# Side-chain swaps in a minibinder against a three component ABC system middle component

The target was a three component ABC system middle component from Xanthomonadaceae.

Target sequence: MVYNPSLGAYLLWCADRGYFSEVSEGMPIPLAYLVLPLALHWQSRKIGISTNKPSGLTMFAAKLGEHQEDLLAVHQRALALRELSLASISLACATRLMAIDPGAAKVLPLEANKLPKPSESIQKLGALCEKFGTWFARLPPEQVGSVLRIEF

Starting binder: DRLEENYEEFKKMAKKAKDNLRKRILEAKSESQYRFYKNILKLLEELEKDFEKYVEKARKEEQ

Predicted complex (target, then binder):
């Protein structure tokens, strides 16, 4: 596990763009803390890549729960990566990748001006995070946590 | 400096967001809604502190 808030900020920006593409609103801040635990865990990433975008978060969680320890561990991973998620959100805000939407305390994805192009592997990881964002947007935010067995 | 401008804008938006959240907390219709909004309020305060660390670090490096 490598501490990398710059990678985290990029991945969160991708998730926020996916969320925005679904509902034309930014992602609620607590949901941003779920992105890195899913994207940076090998098994969650593998299942996320193999789960088609239309299938949704419930199907993803069901596949992850085929090994119930993987689903039950999501909350522990979110706790373990909390500081990385915090630093990634604040760096995204500091670099204007995201901004606070004051109406509902959401993070709004901004246009990336002249971002350095990430490697192809990082771009693929970004696409996965974008998919997670679209899945989160299809549920009421408080229900996203219960599907993934996380307490806020 | 651009970082400090971003920080001031962030604080302005975060203040407005916290005020709006306090209203939503008073109007919450379920325990899960209440806890969700309270959690966001806490997270906004943590983000302000974390953002400030980047600004302070940049200021020290200019000296």

All structures and effects described here were computed, and none was measured by experiment.

## Met13Lys/Ala17Tyr

The Met13Lys/Ala17Tyr mutant was predicted to perform far worse than its parent, the starting design. On the binder's first helix, Met13 had rested against target Ile100 and Pro102, and Ala17 against Pro102 and Ala105. The mutant could not be placed reliably. Tyrosine may have crowded this close approach, or lysine's charge may have suited the nonpolar surface poorly.

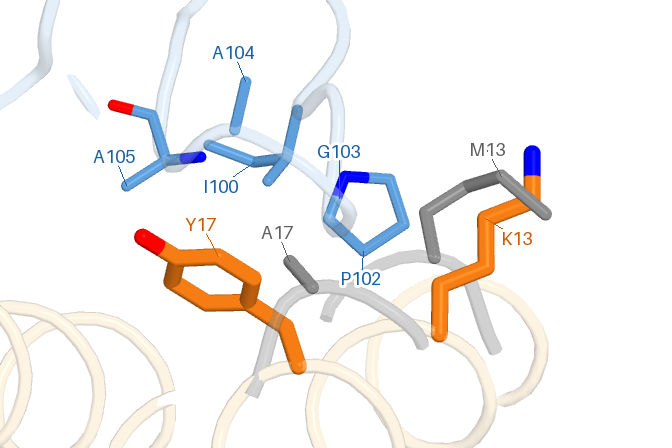
Ala17Tyr and Met13Lys near target Ile100, Pro102 and Ala105, with old side chains gray, new ones orange and target residues blue. Throughout, dashed lines are the polar contacts of just the one model drawn; only those that persist from model to model count as bonds in the text.

## Leu21Tyr/Leu43Phe

The binder bearing Leu21Tyr/Leu43Phe was expected to engage the target far less tightly than the parent. Leu21 had touched target Ala105, while Leu43, on the second helix, had met target Ile29, Pro30 and Tyr33. No dependable bound structure emerged, perhaps because a rigid ring did not fit one of these sites.

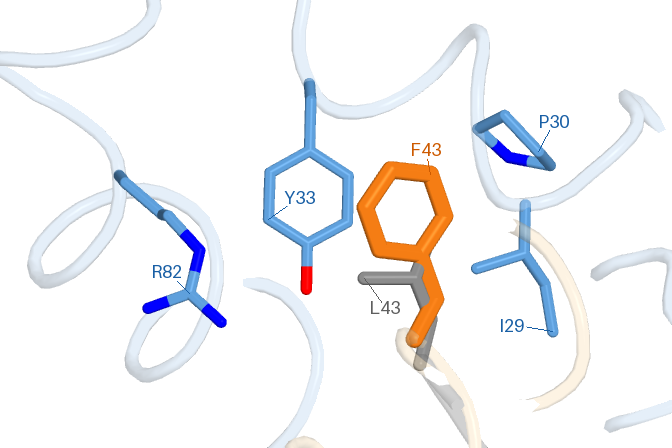
Leu43Phe beside target Ile29, Pro30 and Tyr33.

## Phe36Tyr/Glu46Thr

For Phe36Tyr/Glu46Thr, predicted binding was worse. Phe36 had lain against target Pro30, Pro141 and Phe152, and Glu46 had formed a salt bridge with target Arg82. Threonine cannot supply that charge, and tyrosine brings a hydroxyl to a nonpolar patch. Either could have mattered, but the mutant's placement was uncertain.

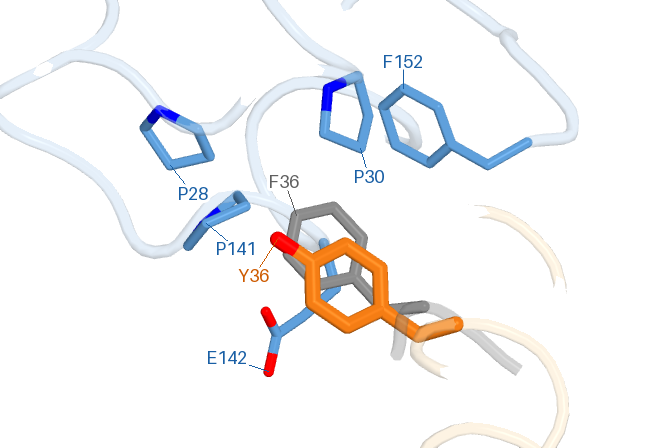
Phe36Tyr near target Pro30, Pro141 and Phe152.

## Asn20Leu/Arg24Leu

The Asn20Leu/Arg24Leu mutant fell far short of the parent in modelled binding. Asn20 and Arg24 had hydrogen-bonded to the target backbone at Pro102 and Gly103, respectively. Leucine side chains cannot make such bonds, which may explain why no convincing complex was found.

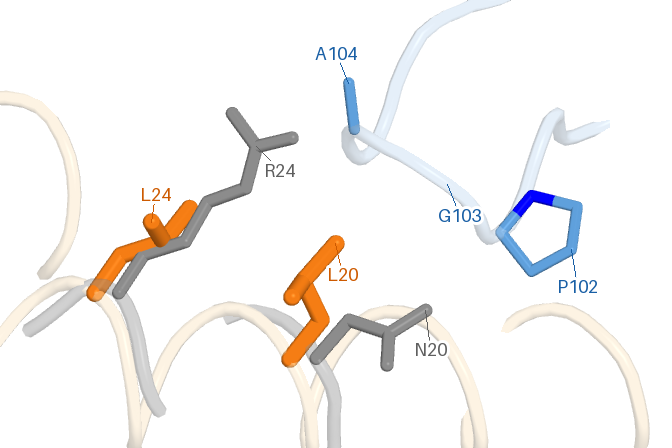
Asn20Leu and Arg24Leu beside target Pro102, Gly103 and Ala104.

## Ala17Val/Leu44Met

Against the target, Ala17Val/Leu44Met was computed to perform worse than the parent. Branched valine needs more room than Ala17 had occupied beside target Pro102, and methionine is more flexible than Leu44, which had touched target Ile29. Without a trustworthy bound structure, the cause remained open.

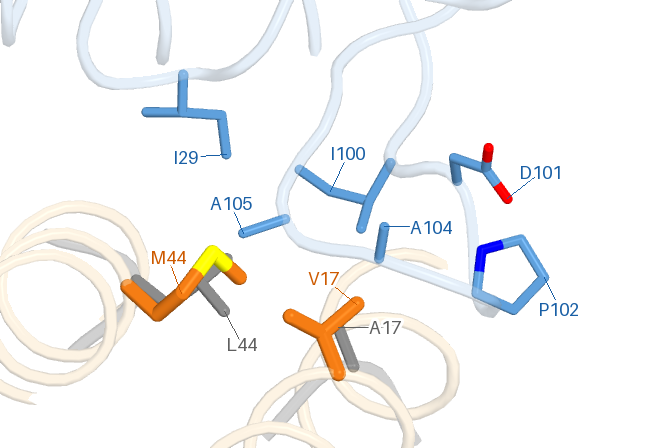
Ala17Val and Leu44Met with target Ile29, Pro102 and Ala105.

## Arg24Ile/Leu47Tyr

With Arg24Ile/Leu47Tyr, the binder was predicted to hold the target far less tightly than the parent. Leu47 had nestled among target Ile29, Leu86, Ile89 and Ser90, a mostly hydrophobic site that tyrosine might overfill. Isoleucine also removed the side chain that had hydrogen-bonded to target Gly103. The resulting arrangement was too uncertain to interpret.

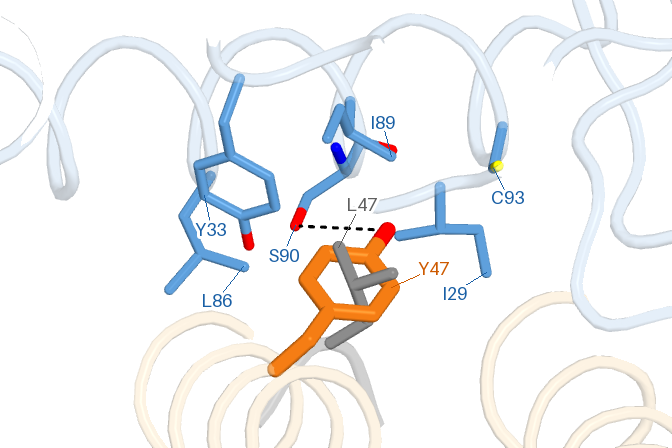
Leu47Tyr among target Ile29, Leu86, Ile89 and Ser90.

## Phe36Val/Leu43Val

The modelled interface of Phe36Val/Leu43Val bound worse than the parent's. Val36 only grazed target Phe152, and Val43 kept target Tyr33, but neither reached target Pro30. Binder Asp50 also lost contact with target Leu86, and binder Tyr54 lost its hydrogen bond to the backbone of target Ala87. The valines seemed too short to cover the hydrophobic surface.

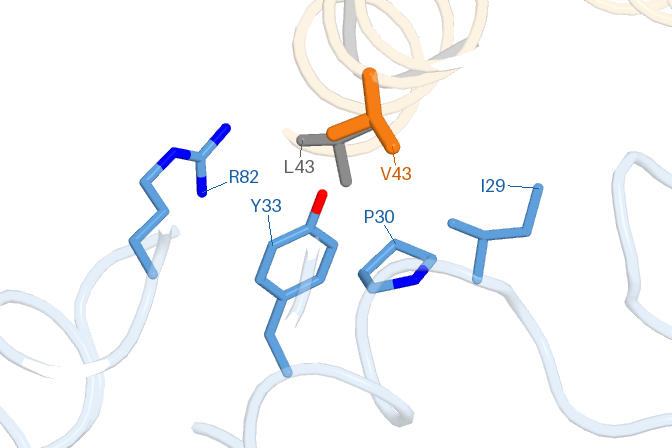
Leu43Val near target Ile29, Pro30 and Tyr33.

## Asn39Phe/Tyr54Met

The Asn39Phe/Tyr54Met mutant roughly matched the parent in predicted binding. Phe39 settled against target Pro30 and Phe152, which asparagine had only brushed. Met54 gave up tyrosine's hydrogen bond to target Ala87, kept target Ser90 and Leu91, and added Ala94. Gains and losses may have cancelled, and the parent was retained.

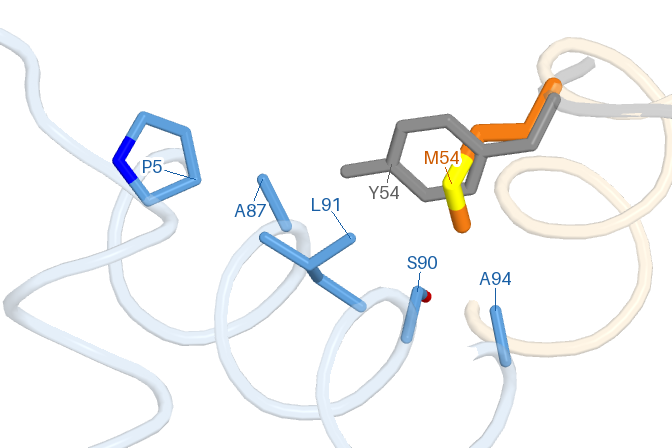
Tyr54Met beside target Ala87, Ser90, Leu91 and Ala94.

## Ala17Lys/Ser32Lys

Ala17Lys/Ser32Lys was predicted to perform far worse than the parent, and its position on the target was unresolved. Binder Ser32 had made no lasting contact, whereas Ala17 had sat close to target Pro102 and Ala105. Position 17 was therefore the likelier problem, having now been enlarged in three mutants that all fared poorly.

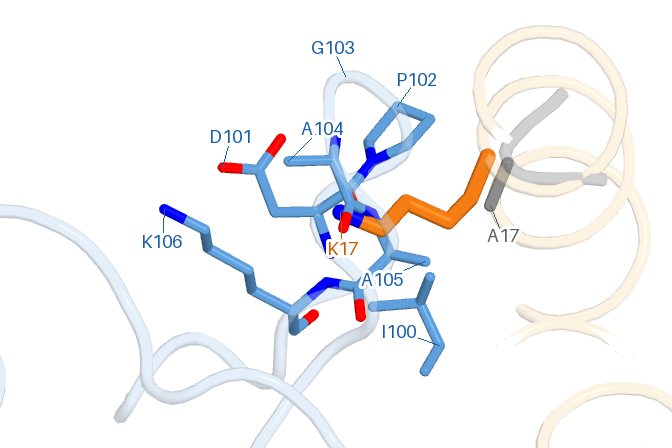
Ala17Lys, laid onto the parent's pose, beside target Pro102 and Ala105.

## Asn6Arg/Asp50Ala

The binder bearing Asn6Arg/Asp50Ala was expected to engage the target more tightly, and it became the new parent. Like asparagine, Arg6 hydrogen-bonded to the backbone of target Ala94 and touched target Arg96, although it now brought like charges together. Ala50 stayed against target Leu86 but lost aspartate's hydrogen bond to target Ser90.

These contacts did not explain the gain. Alanine favors helices and avoids burying a charge beside a leucine, which could have helped, but neither swap was tested alone.

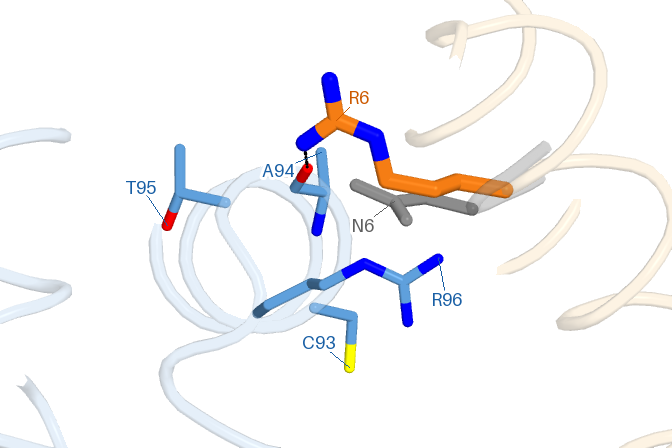
Asn6Arg near target Ala94 and Arg96.

## Ile40Ala/Tyr54Ile

For Ile40Ala/Tyr54Ile, computed binding was far better, and both swaps were carried into the next parent. Ala40 still touched target Pro30. Ile54 lay against target Ser90 and Ala94, giving up tyrosine's contact with Leu91 and its hydrogen bond to Ala87.

Other contacts shifted along the binder's second helix. Gln33 and Phe36 reached target Glu142, and Leu47 met target Ser90, while Leu43, Leu44 and Leu47 all left target Ile29. The smaller side chains may together have let the helix seat itself more favorably.

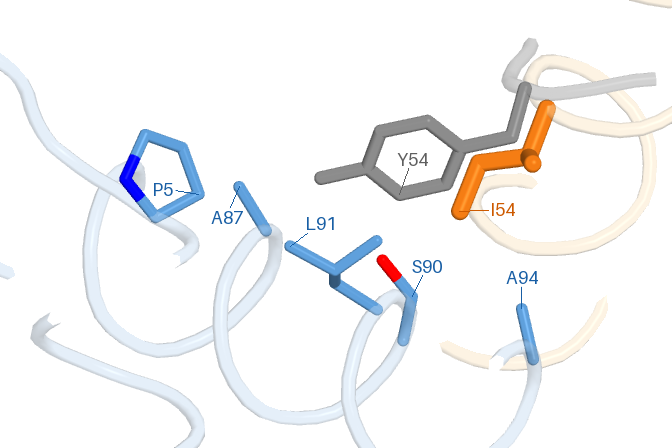
Tyr54Ile beside target Ala87, Ser90, Leu91 and Ala94.

## Leu21Phe/Phe36Leu

The Leu21Phe/Phe36Leu mutant greatly underperformed the new parent in predicted binding. Phe21 touched target Ala104 as well as Ala105. Leu36 kept target Pro30 and Pro141 and gained Phe152, but lost Pro28, Leu31 and Glu142. The binder's second helix returned to target Ile29, and the salt bridge from binder Asp1 to target Arg96 disappeared. Both aromatic swaps at position 21 had now accompanied large losses, though neither had been made alone.

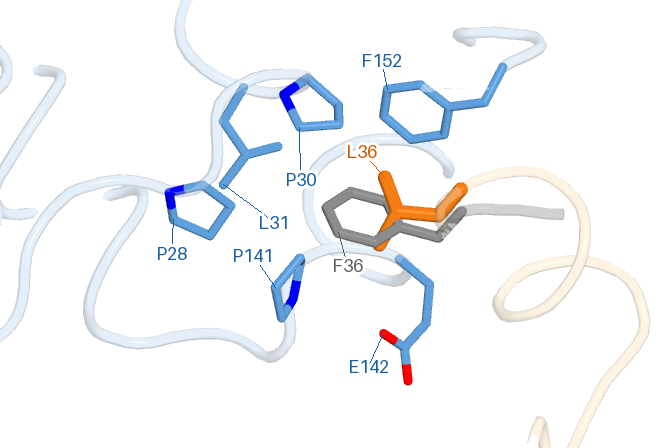
Phe36Leu among target Pro28, Pro30, Leu31, Pro141, Glu142 and Phe152.

## Gln33Glu/Phe36Leu

Against the target, Gln33Glu/Phe36Leu was predicted to perform on par with the parent, which stayed in place. Glu33 lost glutamine's contact with target Glu142, as might be expected of like charges. Leu36 made the same contacts as in the previous mutant, and the helix again met target Ile29. Leucine thus seemed tolerable at 36, pointing to Leu21Phe as the likelier source of the previous loss.

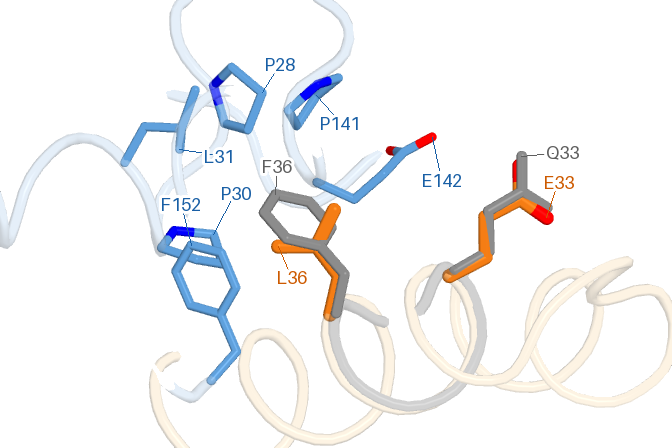
Phe36Leu and Gln33Glu near target Pro30, Pro141, Glu142 and Phe152.

## Glu9Asp/Met13Glu

The binder bearing Glu9Asp/Met13Glu engaged the target about as tightly as the parent in the model, and was not adopted. Asp9 preserved the salt bridge to target Arg96 despite being shorter. Glu13 touched target Ile100 and Pro102 as methionine had, perhaps using its methylene groups while leaving the charge exposed.

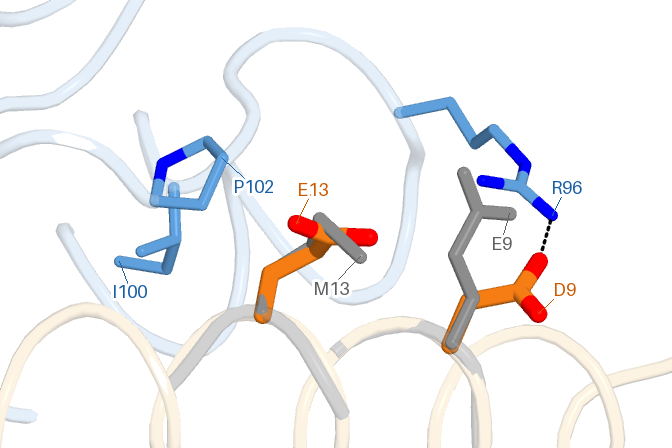
Met13Glu and Glu9Asp beside target Arg96, Ile100 and Pro102.

## Met13Asn/Lys16Ile

For Met13Asn/Lys16Ile, predicted binding was essentially unchanged, so the parent was kept. Asn13 retained methionine's contacts and added a hydrogen bond to the backbone of target Ile100. Ile16 replaced lysine against target Pro102. The new bond brought no evident net benefit, and both positions appeared permissive.

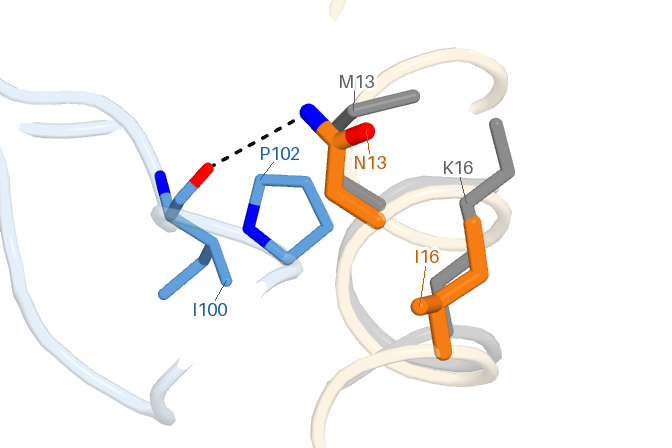
Met13Asn and Lys16Ile beside target Ile100 and Pro102.

## Phe10Leu/Ala17Gly

The Phe10Leu/Ala17Gly mutant fell well below the parent in computed binding, a large loss. Leu10 still reached target Cys93 and Ile100, though with a smaller side chain. Gly17 scarcely met target Pro102 and lost the backbone-to-backbone hydrogen bond that Ala17 had made with it. Glycine also tends to destabilize helices, so position 17 plausibly needed its methyl group, although Phe10Leu may have contributed.

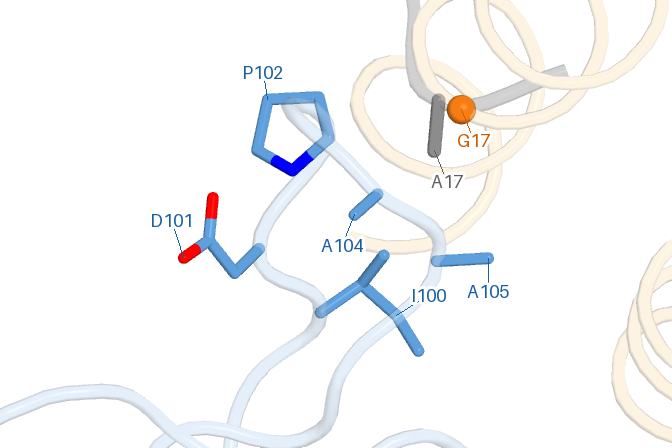
Ala17Gly near target Pro102 and Ala105.

## Arg24Lys/Ala50Tyr

Arg24Lys/Ala50Tyr was predicted to perform far worse than the parent. Lys24 kept the positive charge but lost arginine's hydrogen bond to target Gly103. Tyr50 hydrogen-bonded to target Tyr3 and spread across target Leu86, Ala87 and Ser90, yet binder Phe51 lost target Cys93, and binder Asp1 and Gln33 lost their partners too. The ring may have displaced the helix, or lysine may have been an inadequate anchor for the target loop.

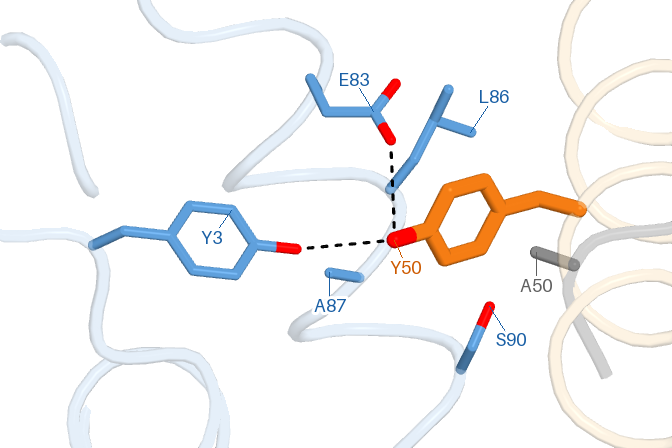
Ala50Tyr among target Tyr3, Leu86, Ala87 and Ser90.

## Ala14Leu/Asn20Thr

With Ala14Leu/Asn20Thr, the binder was expected to engage the target far less tightly than the parent. Leu14 made fuller contact with target Ile100 than alanine had. Thr20 kept the hydrogen bond to the backbone of target Pro102 but lost the one to Gly103. Binder Phe51 gained contact with target Ser90, while binder Glu9 lost its salt bridge to target Arg96. Crowding at 14 or a poorer fit to the loop at 20 could have been responsible.

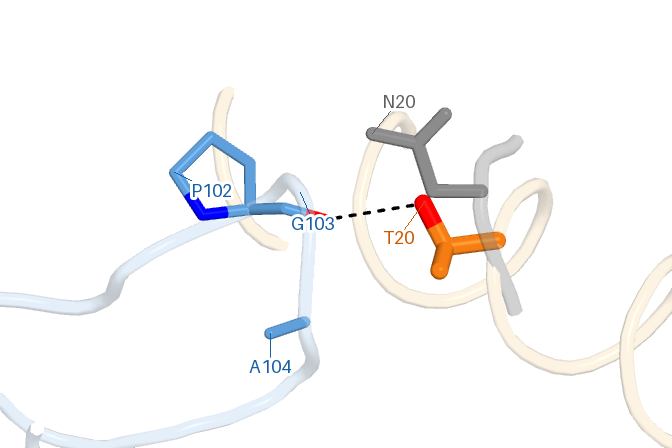
Asn20Thr beside target Pro102, Gly103 and Ala104.

## What this target wants from a binder

The best design carried Asn6Arg/Ile40Ala/Asp50Ala/Tyr54Ile. It was predicted to bind far better than the starting design, with a confidently modelled interface.

Final binder: DRLEERYEEFKKMAKKAKDNLRKRILEAKSESQYRFYKNALKLLEELEKAFEKIVEKARKEEQ

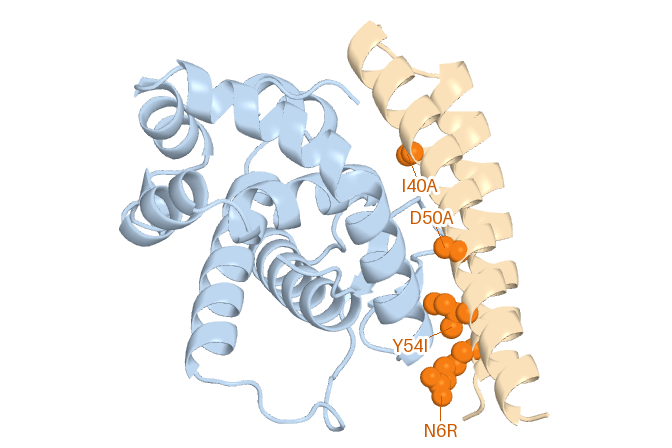
The whole final complex, with the target pale blue, the binder pale orange and side chains that differ from the start as orange spheres.

Because every mutant combined two swaps, preferences at single positions are inferences. Along the binder's first helix, the predictions favored a close fit to the target loop around Pro102: alanine at 17, leucine at 21, and Asn20 and Arg24 to hydrogen-bond with the target backbone. Phe10 covered target Cys93 and Ile100. Near target Arg96, Asp1 and Glu9 supplied salt bridges, and Arg6 bonded to the backbone of target Ala94. Positions 13 and 16 tolerated changes in polarity.

Along the second helix, the predictions favored hydrophobic side chains of suitable size: phenylalanine or leucine at 36 and leucine at 43 around target Pro30, with Leu47, Phe51 and Ile54 along the target helix from Leu86 to Ala94. Alanines at 40 and 50 accompanied the gains, and Glu46 paired with target Arg82.

The predictions argued against replacing Ala17, removing the hydrogen-bonding groups at 20 and 24, shrinking both 36 and 43 to valine, and placing aromatic rings at 21, 43, 47 or 50. Added contacts were no guarantee of better predicted binding, and the largest gain came from making two side chains smaller.